Q: What is the target, and where is the site?

A: It is a YubB ferredoxin-like domain-containing protein from Mycolicibacterium. The site is mainly helical, with a short stretch of loop and strand.

Q: The target sequence is: MGYDAHSVDVNFTIPAADTDAALAAVNALTGCTYASLSDAIHEETFFEDCTEDAEYGFSFGFYSARWTLFTEKILKAVAPFAHPGSYARFQSGDDSLFGFLVADGCLQDEVGHFEWTTSRQSPPITRL

The starting binder, a nanobody numbered sequentially along its chain, is: EVQLVESGGGLVQAGGSLRLSCVASGITISNDLMAWYRQPPGNERDWVATILLDYAKYADSVKGRFTVSRDNAKNTLYLQMNSLEPEDTATYYCWDFQYEIWGQGTLVTVSS

Predicted starting complex, target first:
């Protein structure tokens, strides 16, 4: 069940106007009475360096810890209140790429993969 | 025991209206984050609407036509569906995020 995950790219934001609703969603999910999204996300997940601002709203920071299934539940609960197109993308310790995308008011799974590409081309051999 | 039971589905002509109900038993839903989803025949379940207290959000495909609400005295979640289209044909489910339970669903068929 357990593996570590490290965020590769996170752009998951909740508009300032919707942060109260997102906080209420986390409080409903956890049964807690957190005073801010920053407190709620800090206590319930291993996300670090989240920002919360009266003008720009809430943004998730980075993740580098053991992956918890409750992290996904938290993201699902706030997804209806996040900017459409918000995402969080991770690499697990076994090279798997996985992530989440906010579309149609819900959290959708993403799966990634690695590719090799050729970055230069050798000149042709000149024949005698 | 904790249950959600949807009702109010049926056959309706395009342009018509229906109101779906989701009655909760074994829990009080007044403070719960809840949602409506729908599953068109042969397709995946799609999100329709989410409600928490007085906050509500809607899928773009239903915005302006559907309204989610709740009656705390009856422990019931509602989905008012207006200006129905054939593409709204689906089985509709309610979902409680805290208890992670679905109802059994209620079928809505919109004919042209």
């Amino acid at each position: 069940m357990g593996y570590d995950a490290h965020s590769v790219d996170v752009n998951f934001t909740i508009p300032a106007a919707d942060t109260d609703a997102a906080l209420a969603a986390v409080n409903a999910l956890t049964g807690c009475t957190y005073a801010s999204l920053s407190d709620a996300i800090h206590e319930e997940t291993f996300f670090e360096d989240c920002t919360e601002d009266a003008e720009y709203g809430f943004s998730f920071g980075f993740y580098s810890a053991r992956w918890t299934l409750f992290t996904e539940k938290i993201l699902k609960a706030v997804a209806p209140f996040a900017h459409p197109g918000s995402y969080a993308r991770f690499q697990s310790g076994d090279d798997s790429l996985f992530g989440f995308l906010v579309a149609d008011g819900c959290l959708q799974d993403e799966v990634g993969h690695f590719e090799w590409t050729t970055s230069r081309q050798s000149p042709p051999i000149t024949r005698l | 025991e904790v249950q959600l039971v949807e009702s109010g589905g049926g056959l309706v002509q395009a342009g018509g209206s229906l109101r779906l109900s989701c009655v909760a038993s074994g829990i009080t839903i007044s403070n719960d984050l809840m949602a409506w989803y729908r599953q068109p025949p042969g397709n995946e379940r799609d999100w329709v609407a989410t409600i928490l207290l007085d906050y509500a959000k809607y899928a773009d495909s239903v915005k302006g036509r559907f309204t989610v609400s709740r009656d705390n005295a009856k422990n019931t979640l509602y989905l008012q569906m207006n200006s129905l289209e054939p593409e709204d044909t689906a089985t509709y489910y309610c979902w409680d995020f805290q208890y992670e339970i679905w109802g059994q669903g209620t079928l809505v068929t919109v004919s042209s």

What kind of evidence is there?

A: All structures and binding effects here come from computation, not measurement.

Q: What does L52W do in the binder's CDR2?

A: The starting design has no reliable pose, so Leu52 has no known partners. The mutant scores below it and cannot be placed either, leaving no contacts to explain why.

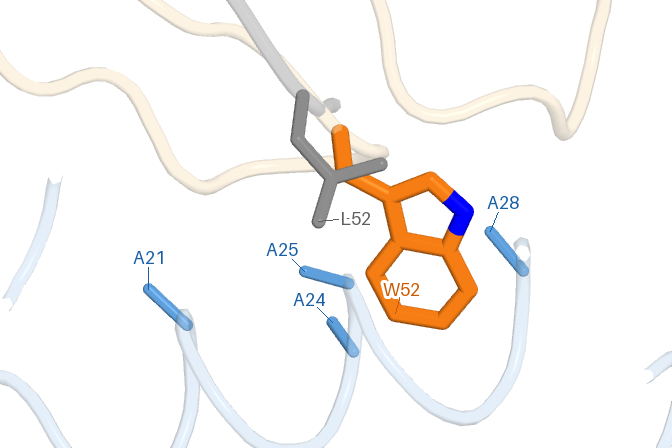
L52W near target Ala21, Ala24, Ala25 and Ala28, with the old side chain gray, the new one orange and target residues blue. The close-ups each come from a single predicted structure, whose polar contacts are dashed; the description keeps to bonds found in a majority of the models.

Q: And T50Y, also in CDR2?

A: Thr50's contacts are equally unknown. The mutation is predicted to be damaging, and the pose stays uncertain.

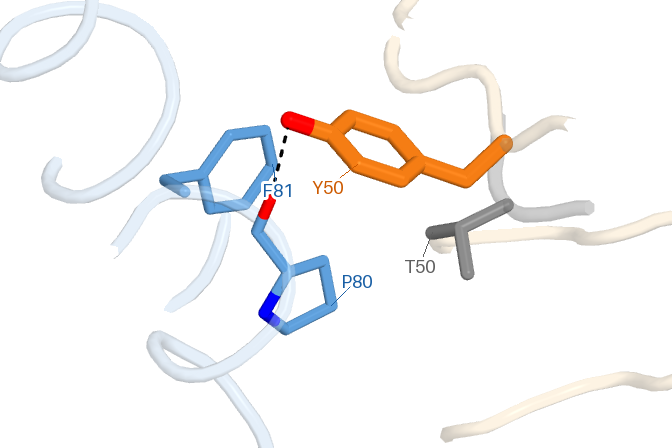
T50Y beside target Pro80 and Phe81.

Q: What about T50F?

A: Replacing the same threonine with phenylalanine also scores below the start, which remains the current lead. Neither aromatic ring yields a dependable pose.

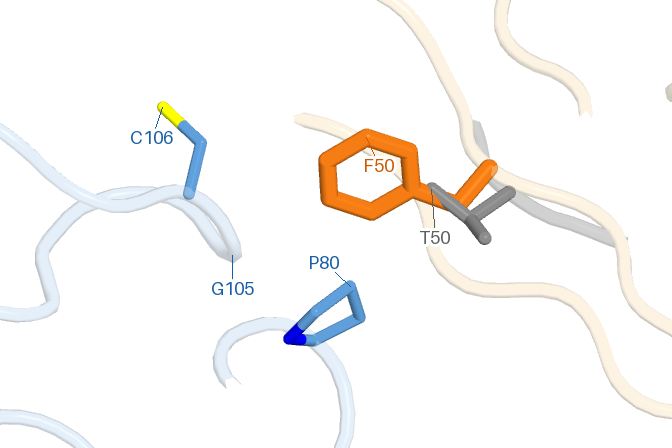
T50F with target Pro80, Gly105 and Cys106.

Q: Suppose L33V in CDR1 is paired with L52V?

A: Neither leucine has assignable contacts. The pair is predicted to be advantageous and becomes the current lead. A pose emerges, with binder Val33 against target Ala25, and Val52 against target Ala24, Ala25 and Phe81. Shorter side chains may let this alanine-rich helix approach, though neither mutation can be credited alone.

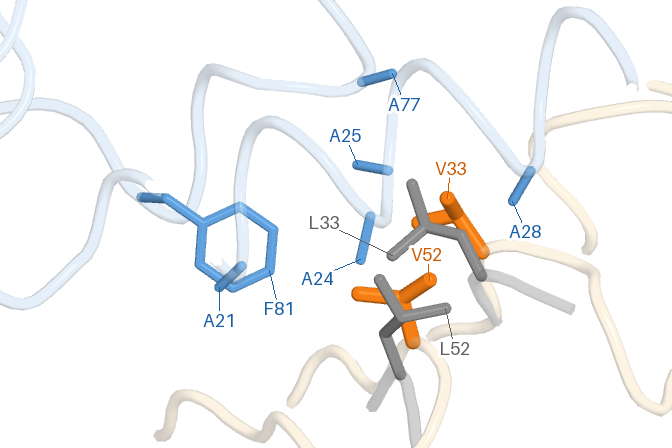
L33V and L52V among target Ala24, Ala25, Ala28 and Phe81.

Q: How does Y55R fare in CDR2?

A: Tyr55 lies against target Asp20, Ala21 and Ala24. The mutant scores below the current lead. Arginine forms salt bridges with target Asp18 and Asp20, hydrogen-bonds to the Ala17 backbone and still touches Ala21. However, it leaves Ala24, while binder Val52 loses target Ala25 and binder Gln98 loses target Leu29. The lost packing may outweigh the new charge pairs.

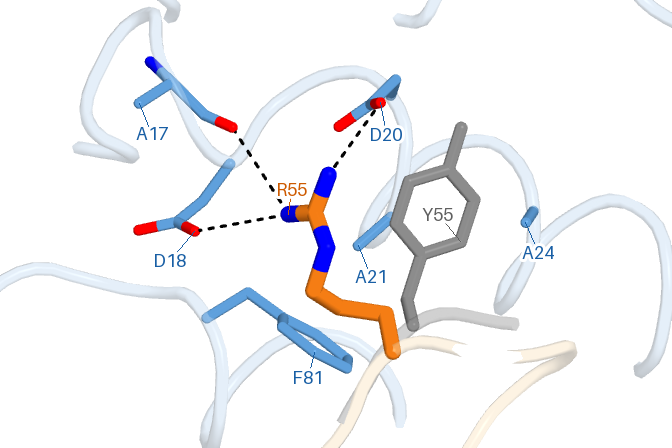
Y55R with target Ala17, Asp18, Asp20, Ala21 and Ala24.

Q: What happens with Q98N in CDR3?

A: Gln98 touches target Leu29, and its backbone hydrogen-bonds to target Lys73. The mutation is predicted to stabilize the complex and is carried forward. Asn98 keeps both contacts and adds a hydrogen bond to the target's Ala28 backbone, while binder Trp47 gains target Pro80. The amide, one carbon shorter, probably sits better for that bond.

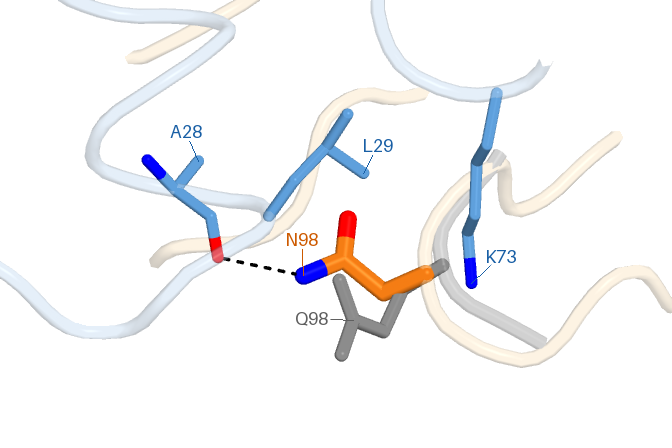
Q98N beside target Ala28, Leu29 and Lys73.

Q: And D54E in CDR2?

A: Asp54 has no lasting contact with the target. The mutation is predicted to be tolerated, scoring about level, and is not kept. Glutamate finds no steady partner either, which probably explains the indifference.

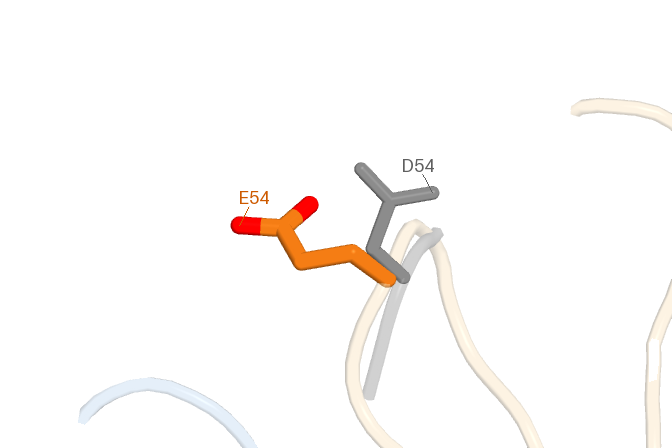
D54E, with no target residue near enough to draw.

Q: What about Y55R together with N98D?

A: Tyr55 covers target Asp20, Ala21 and Ala24, while Asn98 engages target Ala28, Leu29 and Lys73. This mutant scores far below the current lead and has no trustworthy pose. Y55R is already predicted to be damaging alone, and aspartate lacks asparagine's side-chain hydrogen-bond donor, so both may contribute.

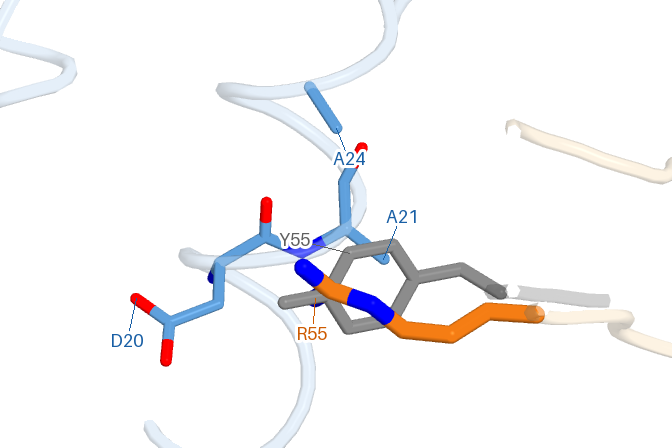
Y55R from this pair, near target Asp20, Ala21 and Ala24.

Q: What does F97Q do in CDR3?

A: Phe97 rests on target Lys76 and Ala77. Glutamine is predicted to destabilize the complex. It only grazes those two and Pro80, while binder Tyr37 and Trp47 lose target Cys106, and Trp47 also loses Pro80. A polar amide probably suits this patch less than a hydrophobic group does.

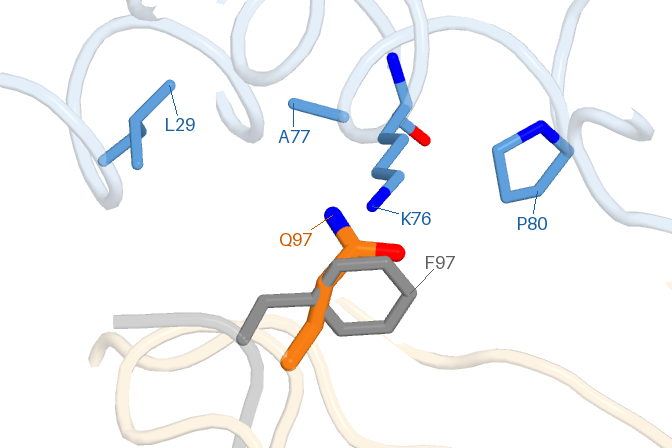
F97Q with target Leu29, Lys76, Ala77 and Pro80.

Q: And reversing a CDR3 charge with E100R?

A: Glu100 lies along target Lys73 and forms a salt bridge with it. The reversal is predicted to be severely damaging. The binder can no longer be placed reliably, plausibly because attraction to the lysine becomes repulsion.

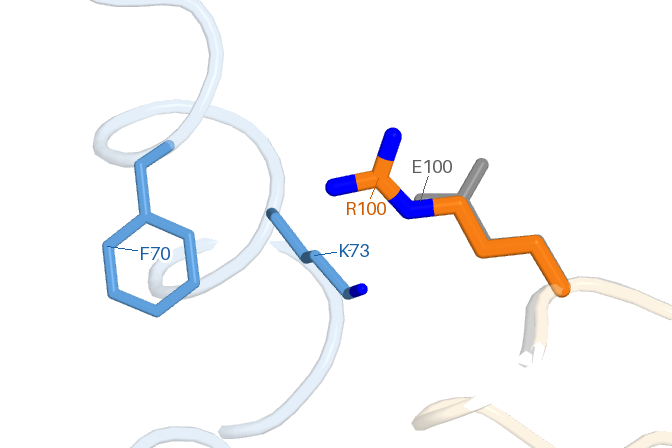
E100R laid onto the earlier design's pose, near target Phe70 and Lys73.

Q: How does V52L with N98D compare?

A: In the current lead, Val52 meets target Ala24 and Ala25, and Asn98 holds target Ala28, Leu29 and Lys73. The mutant scores far below it, with no convincing pose. Leucine may crowd the helix and aspartate may forfeit the Ala28 bond, but their effects cannot be separated.

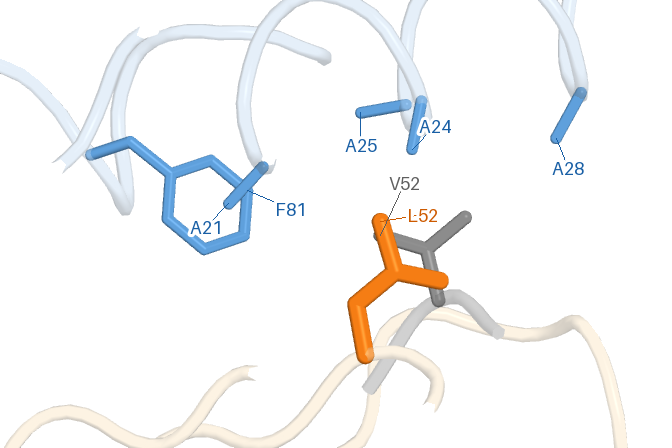
V52L among target Ala21, Ala24, Ala25, Ala28 and Phe81.

Q: What if T50K is combined with Y55R?

A: Thr50 sits against target Pro80, and Tyr55 spans target Asp20, Ala21 and Ala24. The pair is predicted to destabilize the complex greatly, and no reliable pose remains. A long, charged lysine may fit poorly beside the nonpolar proline, adding to the cost of removing the tyrosine, though its own share is unknown.

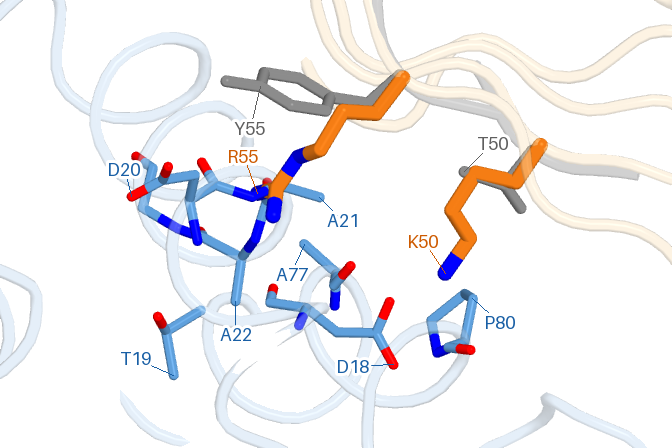
T50K and Y55R laid onto the earlier design's pose, near target Asp18, Asp20, Ala21, Ala77 and Pro80.

Q: What about F97L?

A: This again replaces the ring on target Lys76 and Ala77. The mutant scores above the current lead and takes its place. Leu97 keeps both contacts, although binder Tyr37, Trp47 and Leu53 lose target Cys106, Pro80 and Ala24, respectively. The contacts alone do not explain the gain; a smaller side chain that stays hydrophobic may simply fit more easily.

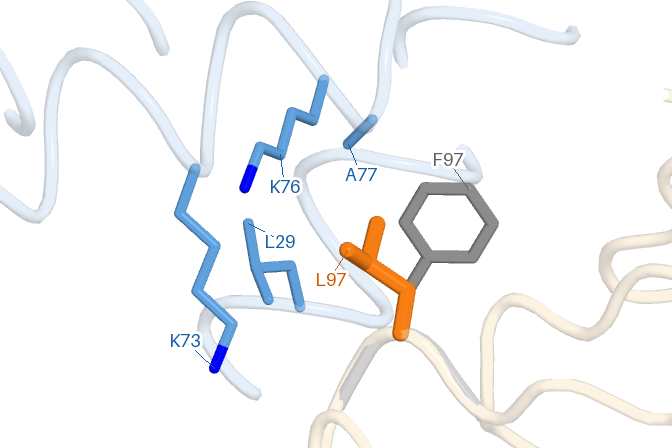
F97L with target Leu29, Lys73, Lys76 and Ala77.

Q: How does D32F in CDR1 fare alongside T50I?

A: Asp32 only brushes target Ala28, and Thr50 rests on target Pro80. Together the mutations are predicted to be highly damaging. Phe32 finds no lasting partner, while Ile50 reaches target Pro80 and Phe81. Binder Lys57 trades its packing against Pro80 for a hydrogen bond to that residue's backbone, and binder Glu100 gains a salt bridge with target Lys76. But binder Val52 loses target Phe81, binder Asn98 loses target Leu29, and binder Asp46 comes close to target Asp104. The lost packing and neighboring negative charges may be responsible, though neither mutation can be blamed alone.

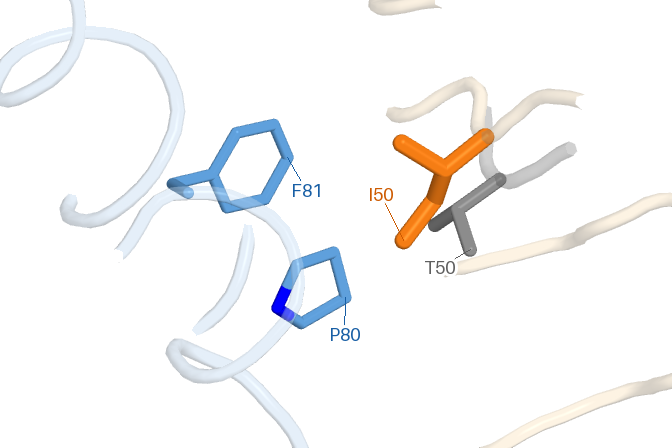
T50I beside target Pro80 and Phe81.

Q: And K57V in CDR2 with N98D?

A: Lys57 forms a salt bridge with target Asp18 and lies across Pro80 and Phe81, while Asn98 engages target Ala28, Leu29 and Lys73. The mutant scores far below the current lead. Val57 keeps the packing but cannot pair with Asp18. Asp98 retains the backbone bond to Lys73 and bonds to the Leu29 backbone, but gives up the Ala28 bond and the packing against Leu29. Losses at either position could matter.

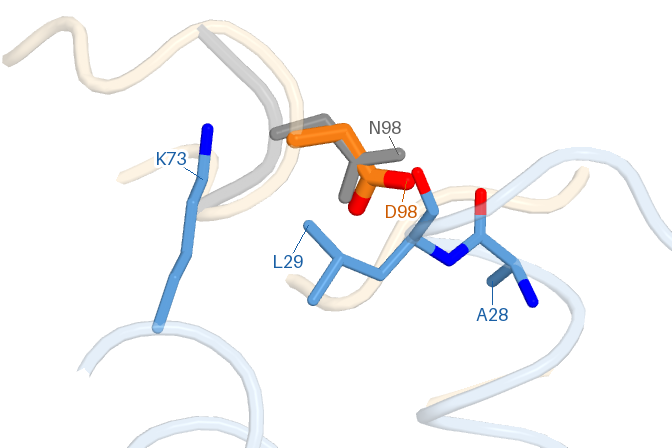
N98D beside target Ala28, Leu29 and Lys73.

Q: What does Y55K do?

A: Tyr55 still covers target Asp20, Ala21 and Ala24. Lysine is predicted to destabilize the complex severely. It touches Asp20 and Ala21 but forms no salt bridge and, like arginine, misses Ala24. A broad ring probably covers this helix face better than a flexible, charged chain.

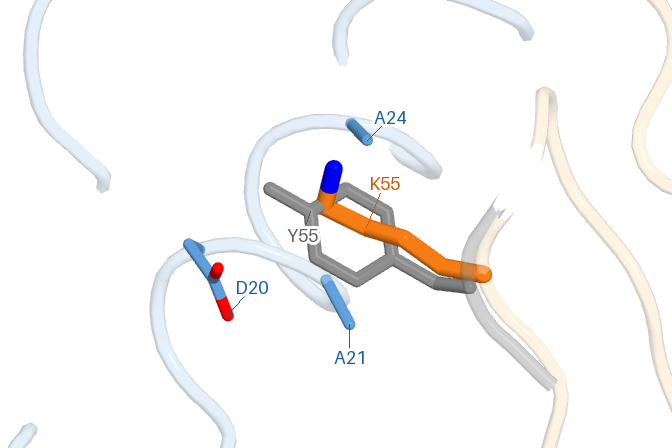
Y55K with target Asp20, Ala21 and Ala24.

Q: Which design comes out best overall?

A: The one carrying L33V, L52V, F97L and Q98N. It scores far above the start, and its interface is predicted with moderate confidence.

Its sequence is: EVQLVESGGGLVQAGGSLRLSCVASGITISNDVMAWYRQPPGNERDWVATIVLDYAKYADSVKGRFTVSRDNAKNTLYLQMNSLEPEDTATYYCWDLNYEIWGQGTLVTVSS

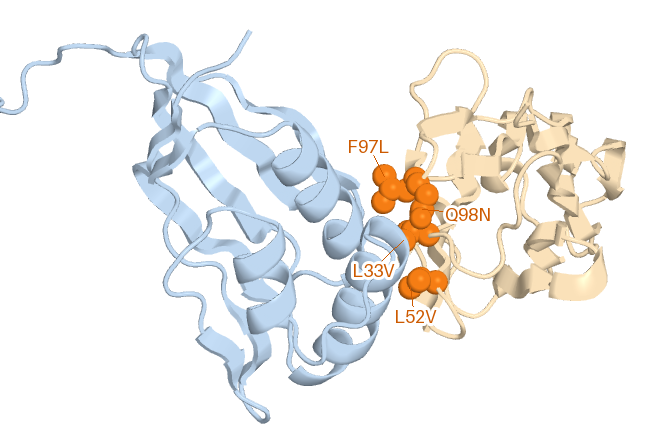
The whole final complex, with the target pale blue, the binder pale orange and side chains that differ from the start as orange spheres.

Q: So what does this target want from a binder?

A: The predictions favor modest hydrophobic side chains against its helices: Val33 and Val52, supported as a pair, around target Ala25, and Leu97 on target Lys76 and Ala77. At binder position 55 they prefer tyrosine, which reaches target Ala24. Binder Thr50 on target Pro80 and framework Trp47 on target Asp104 and Gly105 complete the packing.

The favored polar contacts join binder Asn98 to the target's Ala28 backbone, binder Glu100 to target Lys73, and binder Lys57 to target Asp18.

On the binder, the predictions argue against positive charge at 55 or 100, glutamine at 97, and aromatic rings at 50 or 52, although those rings are judged only without a reliable pose. Aspartate at 98, valine at 57, and lysine or isoleucine at 50 also look unfavorable, but each appears only alongside another mutation.